Engineer: The target is a transcriptional repressor from Chloroflexota, and the binder is an antibody Fv.

Target sequence: MSCEGDLAEELRELGFRVTPQRRVILHILLHANTHLTPTQVYEQAHEALPGLTETTVYRTLEFLAQAGLAQIAFSGNSKRAYEISDHDHHHLICQKCGKGIEIPHAKLEALFADLEASANFQLTHNHITFLGLCPACQAD

Starting design: VH: QVQLVQSGAEVKKPGASVKVSCKASGYTNDDDAVHWVRQAPGQGLEWMGYIFFDDGETKYNEKFKGKATMTSDTSASTAYMELSSLRSDDTAVYYCARTGVDRAFGFHYWGQGTTVTVSS VL: DIVMTQSPSTLSASVGDRVTITCKASQSIRRNLAWYQQKPGKAPKLLISDASNLESGVPSRFSGSGSGTEFTLTISSLQPDDFATYFCQQYRIGTFTFGQGTKLEIK

Modelled complex:
Amino acid sequence: MSCEGDLAEELRELGFRVTPQRRVILHILLHANTHLTPTQVYEQAHEALPGLTETTVYRTLEFLAQAGLAQIAFSGNSKRAYEISDHDHHHLICQKCGKGIEIPHAKLEALFADLEASANFQLTHNHITFLGLCPACQAD
Amino acid sequence: QVQLVQSGAEVKKPGASVKVSCKASGYTNDDDAVHWVRQAPGQGLEWMGYIFFDDGETKYNEKFKGKATMTSDTSASTAYMELSSLRSDDTAVYYCARTGVDRAFGFHYWGQGTTVTVSS
Amino acid sequence: DIVMTQSPSTLSASVGDRVTITCKASQSIRRNLAWYQQKPGKAPKLLISDASNLESGVPSRFSGSGSGTEFTLTISSLQPDDFATYFCQQYRIGTFTFGQGTKLEIK
Repeated sequence: MSCEGDLAEELRELGFRVTPQRRVILHILLHANTHLTPTQVYEQAHEALPGLTETTVYRTLEFLAQAGLAQIAFSGNSKRAYEISDHDHHHLICQKCGKGIEIPHAKLEALFADLEASANFQLTHNHITFLGLCPACQAD
Repeated sequence: QVQLVQSGAEVKKPGASVKVSCKASGYTNDDDAVHWVRQAPGQGLEWMGYIFFDDGETKYNEKFKGKATMTSDTSASTAYMELSSLRSDDTAVYYCARTGVDRAFGFHYWGQGTTVTVSS
Repeated sequence: DIVMTQSPSTLSASVGDRVTITCKASQSIRRNLAWYQQKPGKAPKLLISDASNLESGVPSRFSGSGSGTEFTLTISSLQPDDFATYFCQQYRIGTFTFGQGTKLEIK
């Protein structure tokens, strides 16, 4: 995982101040090990910075994504979610209700190895979203 | 409302120095860096460097190290750029600029520019 | 150090024409590119950020596209107000580098 101080230094090098909200939100993303929606980030950041609004959290997440320190993921409901740029994982999303789970990259390693062998490709960075139906939506 | 207002035009002799100011309004001590950009007559834009108001940290384009010195006065909400040992090829318009609030892209705000003319 | 190369250096066109200006980066800058318009005696005006995001108050006849190393600014139907100099700028790697500019002149 990238050091929190290294990410703050990247912001300063681009000419951006490491404000309390930027630091707190980077911290939350860095330690989440998953993608988070703005609401989920707000719920955690609000405890550290009680004056922080959800609108400010959303703007800060978009800013960090534009700066290249975060990346955007989409849920099945087209809700934006955010993760630190160097996370390596995938998504399984319910097409009906938008419920999602994270799939660790390690769980797909055999698939990627099979693709590399059959196609004679060397796969590099991949981020995959699988679409399907969650257990609740299957029961309908 | 971020607004950047620069000092007036200057005419200088070679060897002199000049100090250009950029007064910011709508800024706080927490604002992102103020950038300096120059434009020689009939030429393109060149980024010179930036300065933070909170601690005065600077980064210079290597081309302008030793020529330009950036400072700030937080209480006056003013950034300064001093050009030393002026030569005729320092004749240019000097702009201050910054990004939009919580924007990582592009300079939304520009000062009106300060013309520095160096002539013998 | 990133070099930003614009083409053409000068472009002659008539009102109503569609014009395209190209900006090439010496290495990938992903989408971290802005376009500016500058009229004589004025500060540059930001038109487009993030390669394709039109800034508030900029007419919809302006559009940007591209990623990586090649980017374009397109004006779909030139108006008299559009005759100006246009600059691209990168803000991803090291310093903040501008292209040399493209002067758009009336034919």

Where does the antibody sit?

Analyst: It covers the target's helical R12, E13 and L14, the loop of G15, F16 and R17, and nearby helical residues including R22, F63, Q66 and A67. The site mixes positive charge, accessible backbone and hydrophobic surface. All structures and binding effects here are computed, and none of these antibodies has been made or measured. Numbering is sequential along each chain. HC and LC mark the antibody's heavy and light chains, and unprefixed residues are the target's.

Engineer: What does LC N32Q do in the first trial?

Analyst: It is predicted to boost binding. The asparagine, in CDR-L1, only grazes Q66, whereas glutamine hydrogen-bonds to the backbone of A67. LC R30 also gains a hydrogen bond to the backbone of G68. The extra methylene probably brings the amide within reach of the target. This variant becomes the working design.

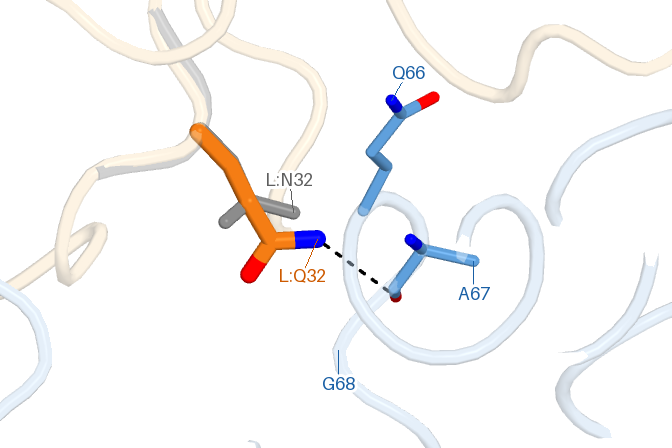
LC N32Q is shown near Q66, A67 and G68, with the old side chain gray, the new one orange and target residues blue. The close-ups each come from a single predicted structure, whose polar contacts are dashed; some don't hold up in repeat predictions, and the text doesn't count them.

Engineer: What about HC A104I, in CDR-H3?

Analyst: That scores below the working design. Alanine nestles among F16, F63, Q66 and A67, and its backbone hydrogen-bonds to Q66. Isoleucine keeps only a faint contact with Q66, and HC D102 loses a salt bridge to R59. The branched side chain seems too large for this niche, hydrophobic though it is.

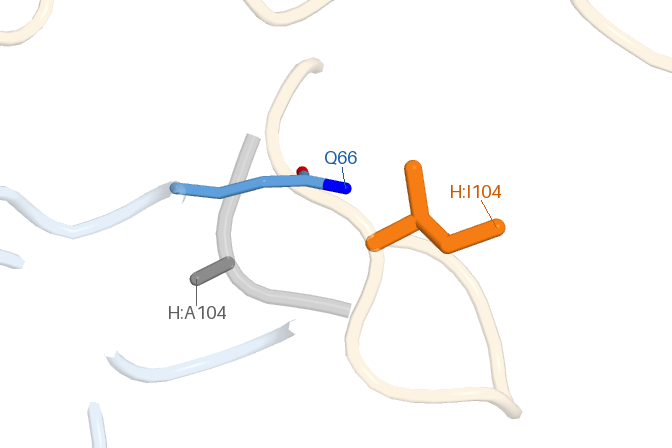
HC A104I is shown beside the target's Q66.

Engineer: And HC A104Q?

Analyst: It is expected to hurt too. Glutamine gives up alanine's contacts and merely brushes F16. HC F105 gains packing against F63, and LC D50 against Q66, but LC R30 loses its bond to G68. With both a polar and a nonpolar replacement falling short, size is the likely problem. Alanine stays.

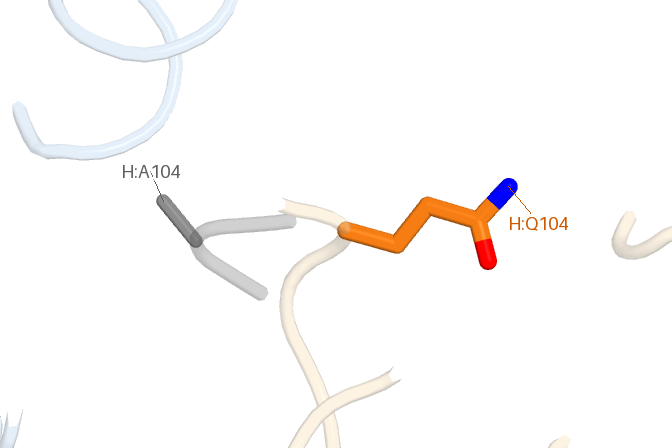
HC A104Q is shown with no target residue close enough to draw.

Engineer: How does HC Y50F + LC I93T fare?

Analyst: The pair is predicted to bind better, and both substitutions join the working design. In CDR-H2, phenylalanine keeps the ring against E13 and G15 while giving up tyrosine's hydrogen bond to the R12 backbone. In CDR-L3, threonine skims L14 just as isoleucine does. Elsewhere, HC D31 settles against R17 and HC K59 bonds to the E13 backbone, while LC R30 loses its bond to G68. A subtle reseating may explain the gain, but neither substitution can be credited alone.

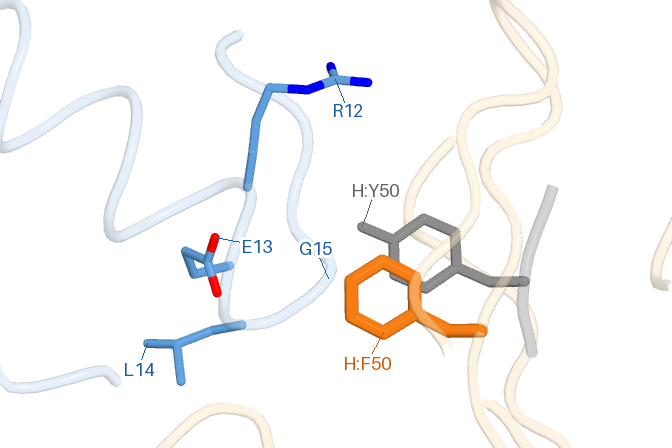
HC Y50F is shown with R12, E13, L14 and G15.

Engineer: What happens with HC D32Q, in CDR-H1?

Analyst: It makes a poorer predicted binder. Aspartate rests against F16, hydrogen-bonds to the R17 backbone and forms a salt bridge with R22. Neutral glutamine retains only the F16 contact. HC D55 and HC E57 gain salt bridges to R17, but HC D31 trades its packing and salt bridge there for a backbone hydrogen bond, and HC F52 leaves R12. The rearrangement apparently cannot make up for the aspartate, which stays.

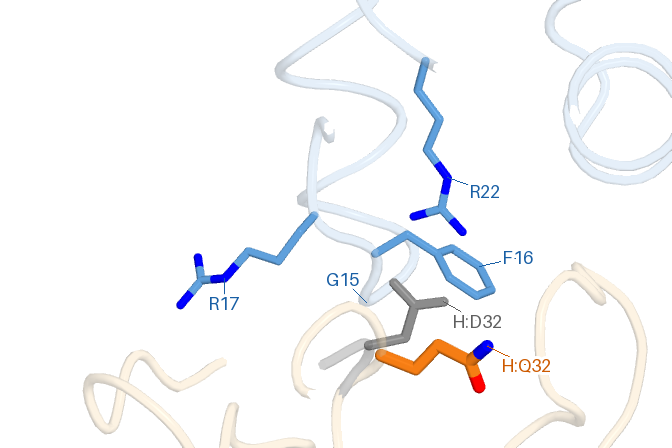
HC D32Q is shown among G15, F16, R17 and R22.

Engineer: And HC D32T + HC T99Y?

Analyst: Together they are predicted to diminish binding, so neither is kept. Threonine touches F16 but lacks aspartate's links to R17 and R22. The tyrosine, in CDR-H3, preserves packing against F16 and adds a hydrogen bond to the L14 backbone. Neighboring contacts shift too, with HC K59 losing its bond to the E13 backbone. Losing the aspartate is a plausible cause, though the tyrosine's own effect is unresolved.

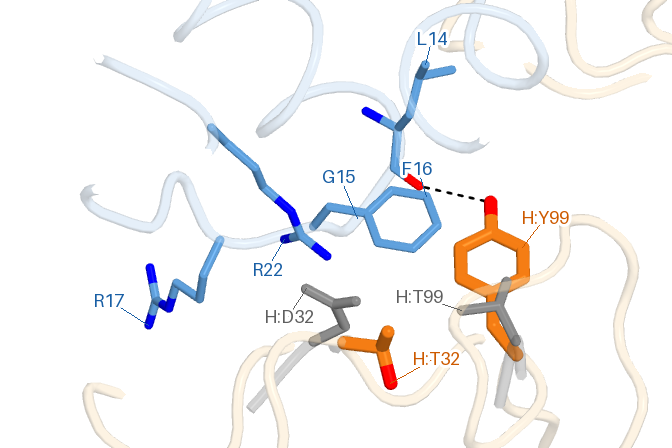
HC D32T + HC T99Y is shown with L14, G15, F16, R17 and R22.

Engineer: What comes of HC D31Y + HC D55M?

Analyst: This variant scores far below the working design and is set aside. HC D31, in CDR-H1, lies against R17 and pairs with its charge, while HC D55, in CDR-H2, forms a salt bridge with R12. The variant cannot be placed reliably on the target, so its contacts are unknown. Removing two acids facing arginines may spoil the charge match, but the blame cannot be divided.

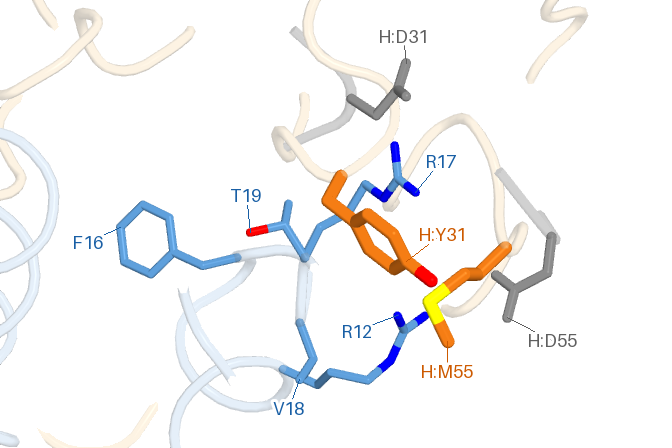
HC D31Y + HC D55M is overlaid on the earlier design's pose, near R12, F16, R17, V18 and T19.

Engineer: What does HC A104I do in the current working design?

Analyst: It is expected to hurt here as well. Alanine's packing and backbone hydrogen bond again give way to a glancing contact with Q66. HC R103 now meets F63, and HC F105 meets F16 and F63, apparently without compensating. The same result in two backgrounds supports keeping this side chain small.

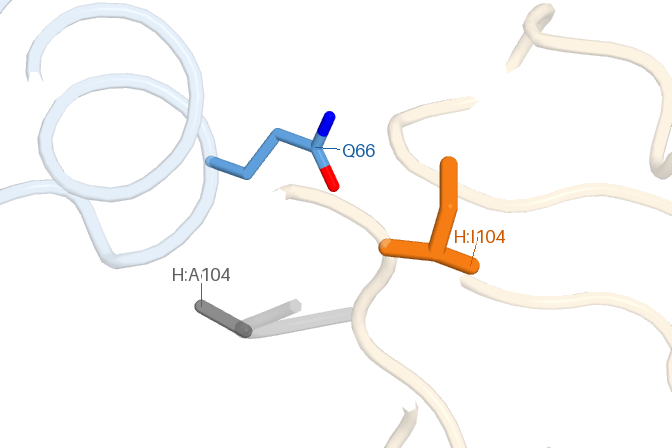
HC A104I is shown in this background with Q66.

Engineer: How about HC F52Q + LC R30F?

Analyst: That combination is predicted to bind much worse and is dropped. HC F52, in CDR-H2, spreads across R12, G15, F16 and R17. Glutamine still touches R12 and G15 and bonds to the F16 backbone, but no longer packs against F16 or R17. In CDR-L1, LC R30 has packing and a salt bridge with D88, whereas phenylalanine finds no lasting partner. HC D31 also loses its hold on R17, although LC R92 gains contact with H87. Either substitution, or both, could be responsible.

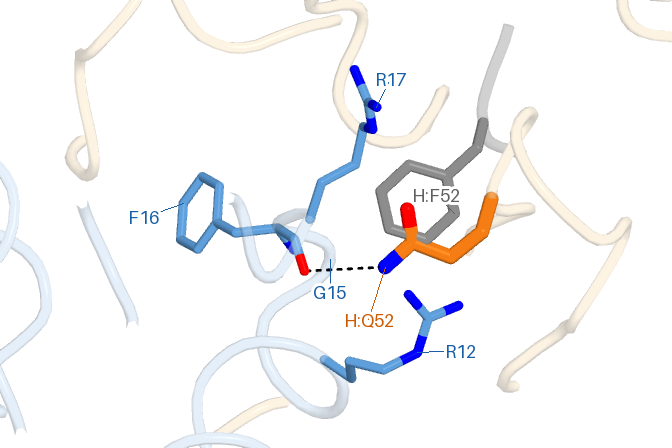
HC F52Q is shown with R12, G15, F16 and R17.

Engineer: What is the result for HC D32N?

Analyst: It scores below the working design. Asparagine keeps the F16 contact but loses the R17 backbone bond and the R22 salt bridge, and contacts around R12 and R17 shift again. Because asparagine is nearly the size of aspartate, this trial suggests that the carboxylate itself matters: it can accept a backbone hydrogen bond while pairing with an arginine. Aspartate is retained.

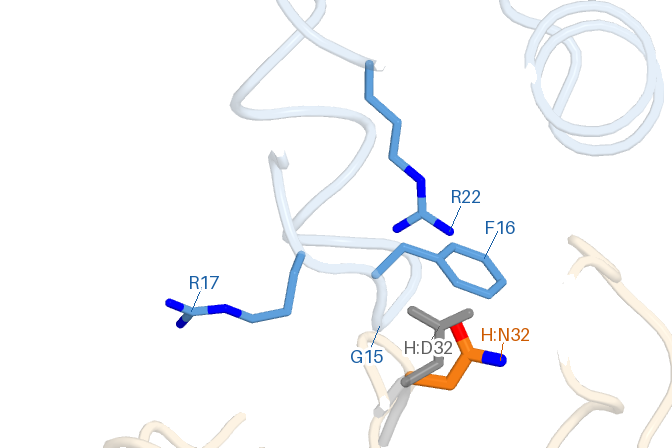
HC D32N is shown alongside G15, F16, R17 and R22.

Engineer: And HC F50H?

Analyst: Histidine is predicted to diminish binding. Phenylalanine covers E13 and G15, whereas histidine reaches only G15, and HC K59 loses its bond to the E13 backbone. The smaller, more polar ring probably fits this surface less well, so phenylalanine remains.

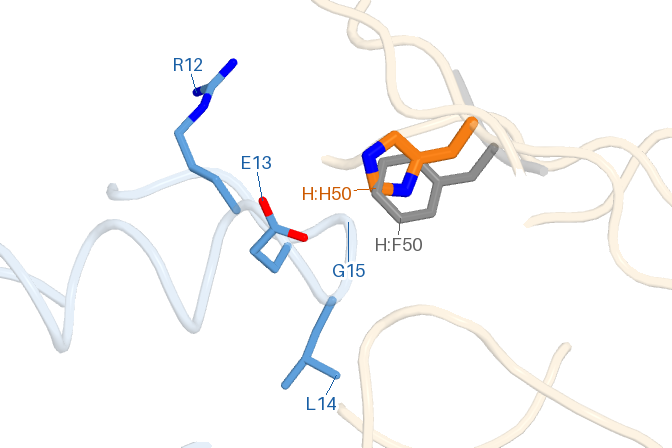
HC F50H is shown next to R12, E13, L14 and G15.

Engineer: What does HC D54V do, in CDR-H2?

Analyst: Predicted binding is about the same. Aspartate's salt bridge with R17 is replaced by valine packing against the same residue. Arginine offers a hydrocarbon stem as well as a charge, so the exchange may be roughly even. The working design keeps aspartate.

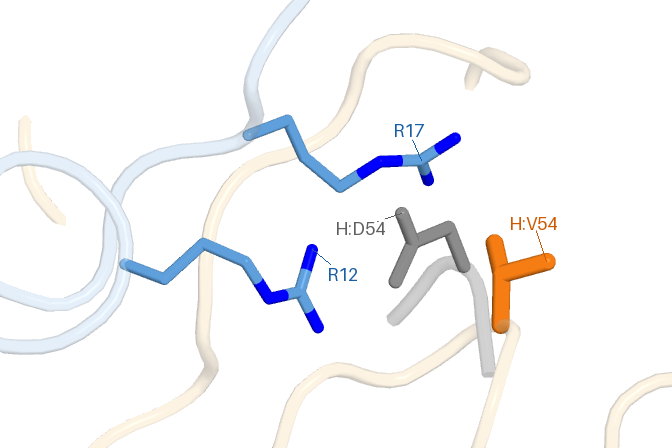
HC D54V is shown with R12 and R17.

Engineer: And LC S52Y, in CDR-L2?

Analyst: It scores about level with the working design and is not adopted. Neither serine nor tyrosine makes a persistent contact with the target, so the added ring presumably has nothing to engage.

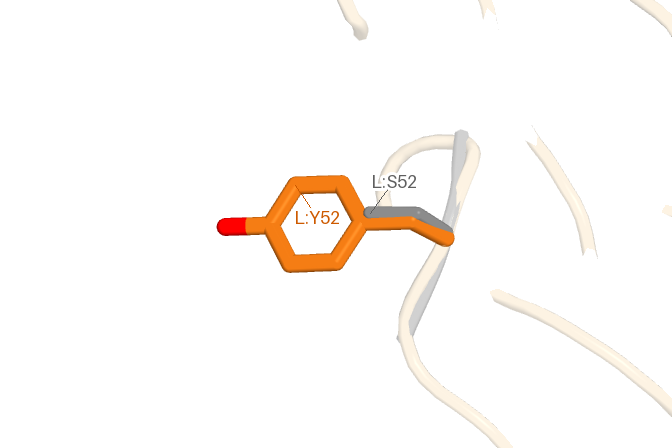
LC S52Y is shown with no target residue near enough to draw.

Engineer: What about HC F105G, in CDR-H3?

Analyst: It is expected to help, and it is carried forward. Phenylalanine lies against Q66, while glycine hardly reaches it. LC D50, however, now packs against Q66 and hydrogen-bonds to it. Removing the ring may open the way for this polar partner, or glycine may let the loop relax.

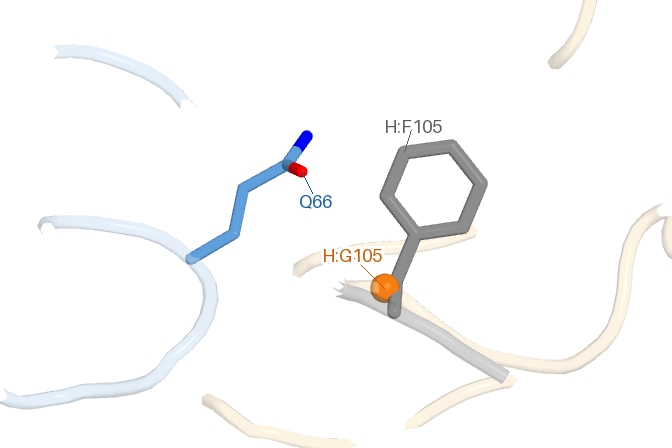
HC F105G is shown beside Q66.

Engineer: Which design comes out best overall?

Analyst: The one carrying HC Y50F + HC F105G + LC N32Q + LC I93T. It is a far better predicted binder than the start, and its interface is modelled with confidence.

Final design: VH: QVQLVQSGAEVKKPGASVKVSCKASGYTNDDDAVHWVRQAPGQGLEWMGFIFFDDGETKYNEKFKGKATMTSDTSASTAYMELSSLRSDDTAVYYCARTGVDRAGGFHYWGQGTTVTVSS VL: DIVMTQSPSTLSASVGDRVTITCKASQSIRRQLAWYQQKPGKAPKLLISDASNLESGVPSRFSGSGSGTEFTLTISSLQPDDFATYFCQQYRTGTFTFGQGTKLEIK

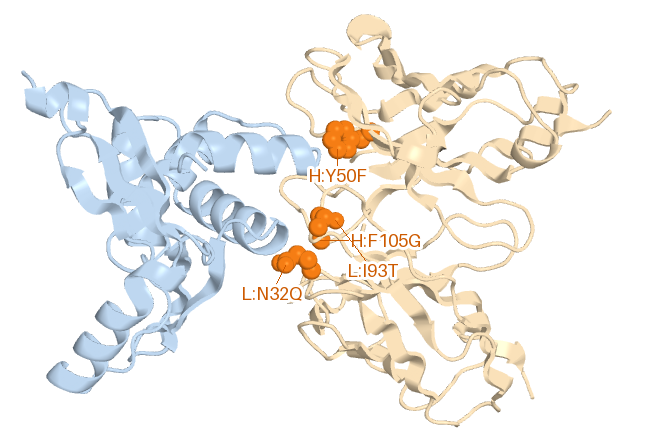
The whole final complex is shown with the target pale blue, the binder pale orange and the side chains that differ from the start as orange spheres.

Engineer: What does this target want from a binder?

Analyst: The predictions favor acids facing its arginines. The clearest case is HC D32, which links R22 and the R17 backbone. In the final model, HC D102 also pairs with R22, HC D30 with R17, and HC D54, HC D55 and HC E57 with R12, although HC D54 tolerates valine. HC K59 supplies the opposite charge for E13.

They also favor aromatic rings at HC 50 and probably HC 52, lying over the stretch from R12 to F16. HC A33 bonds backbone to backbone with G15, while HC T99 and LC F96 touch F16 and L14, respectively. Around Q66, the preference is for small residues, HC A104 and HC G105, with polar partners nearby: LC D50 and LC Q32, whose backbone partner in the final model is Q66.

The predictions argue against bulk at HC 104, neutral replacements at HC 32 and histidine at HC 50. They weigh most heavily against replacing HC D31 and HC D55 together, or giving up the HC F52 ring along with LC R30.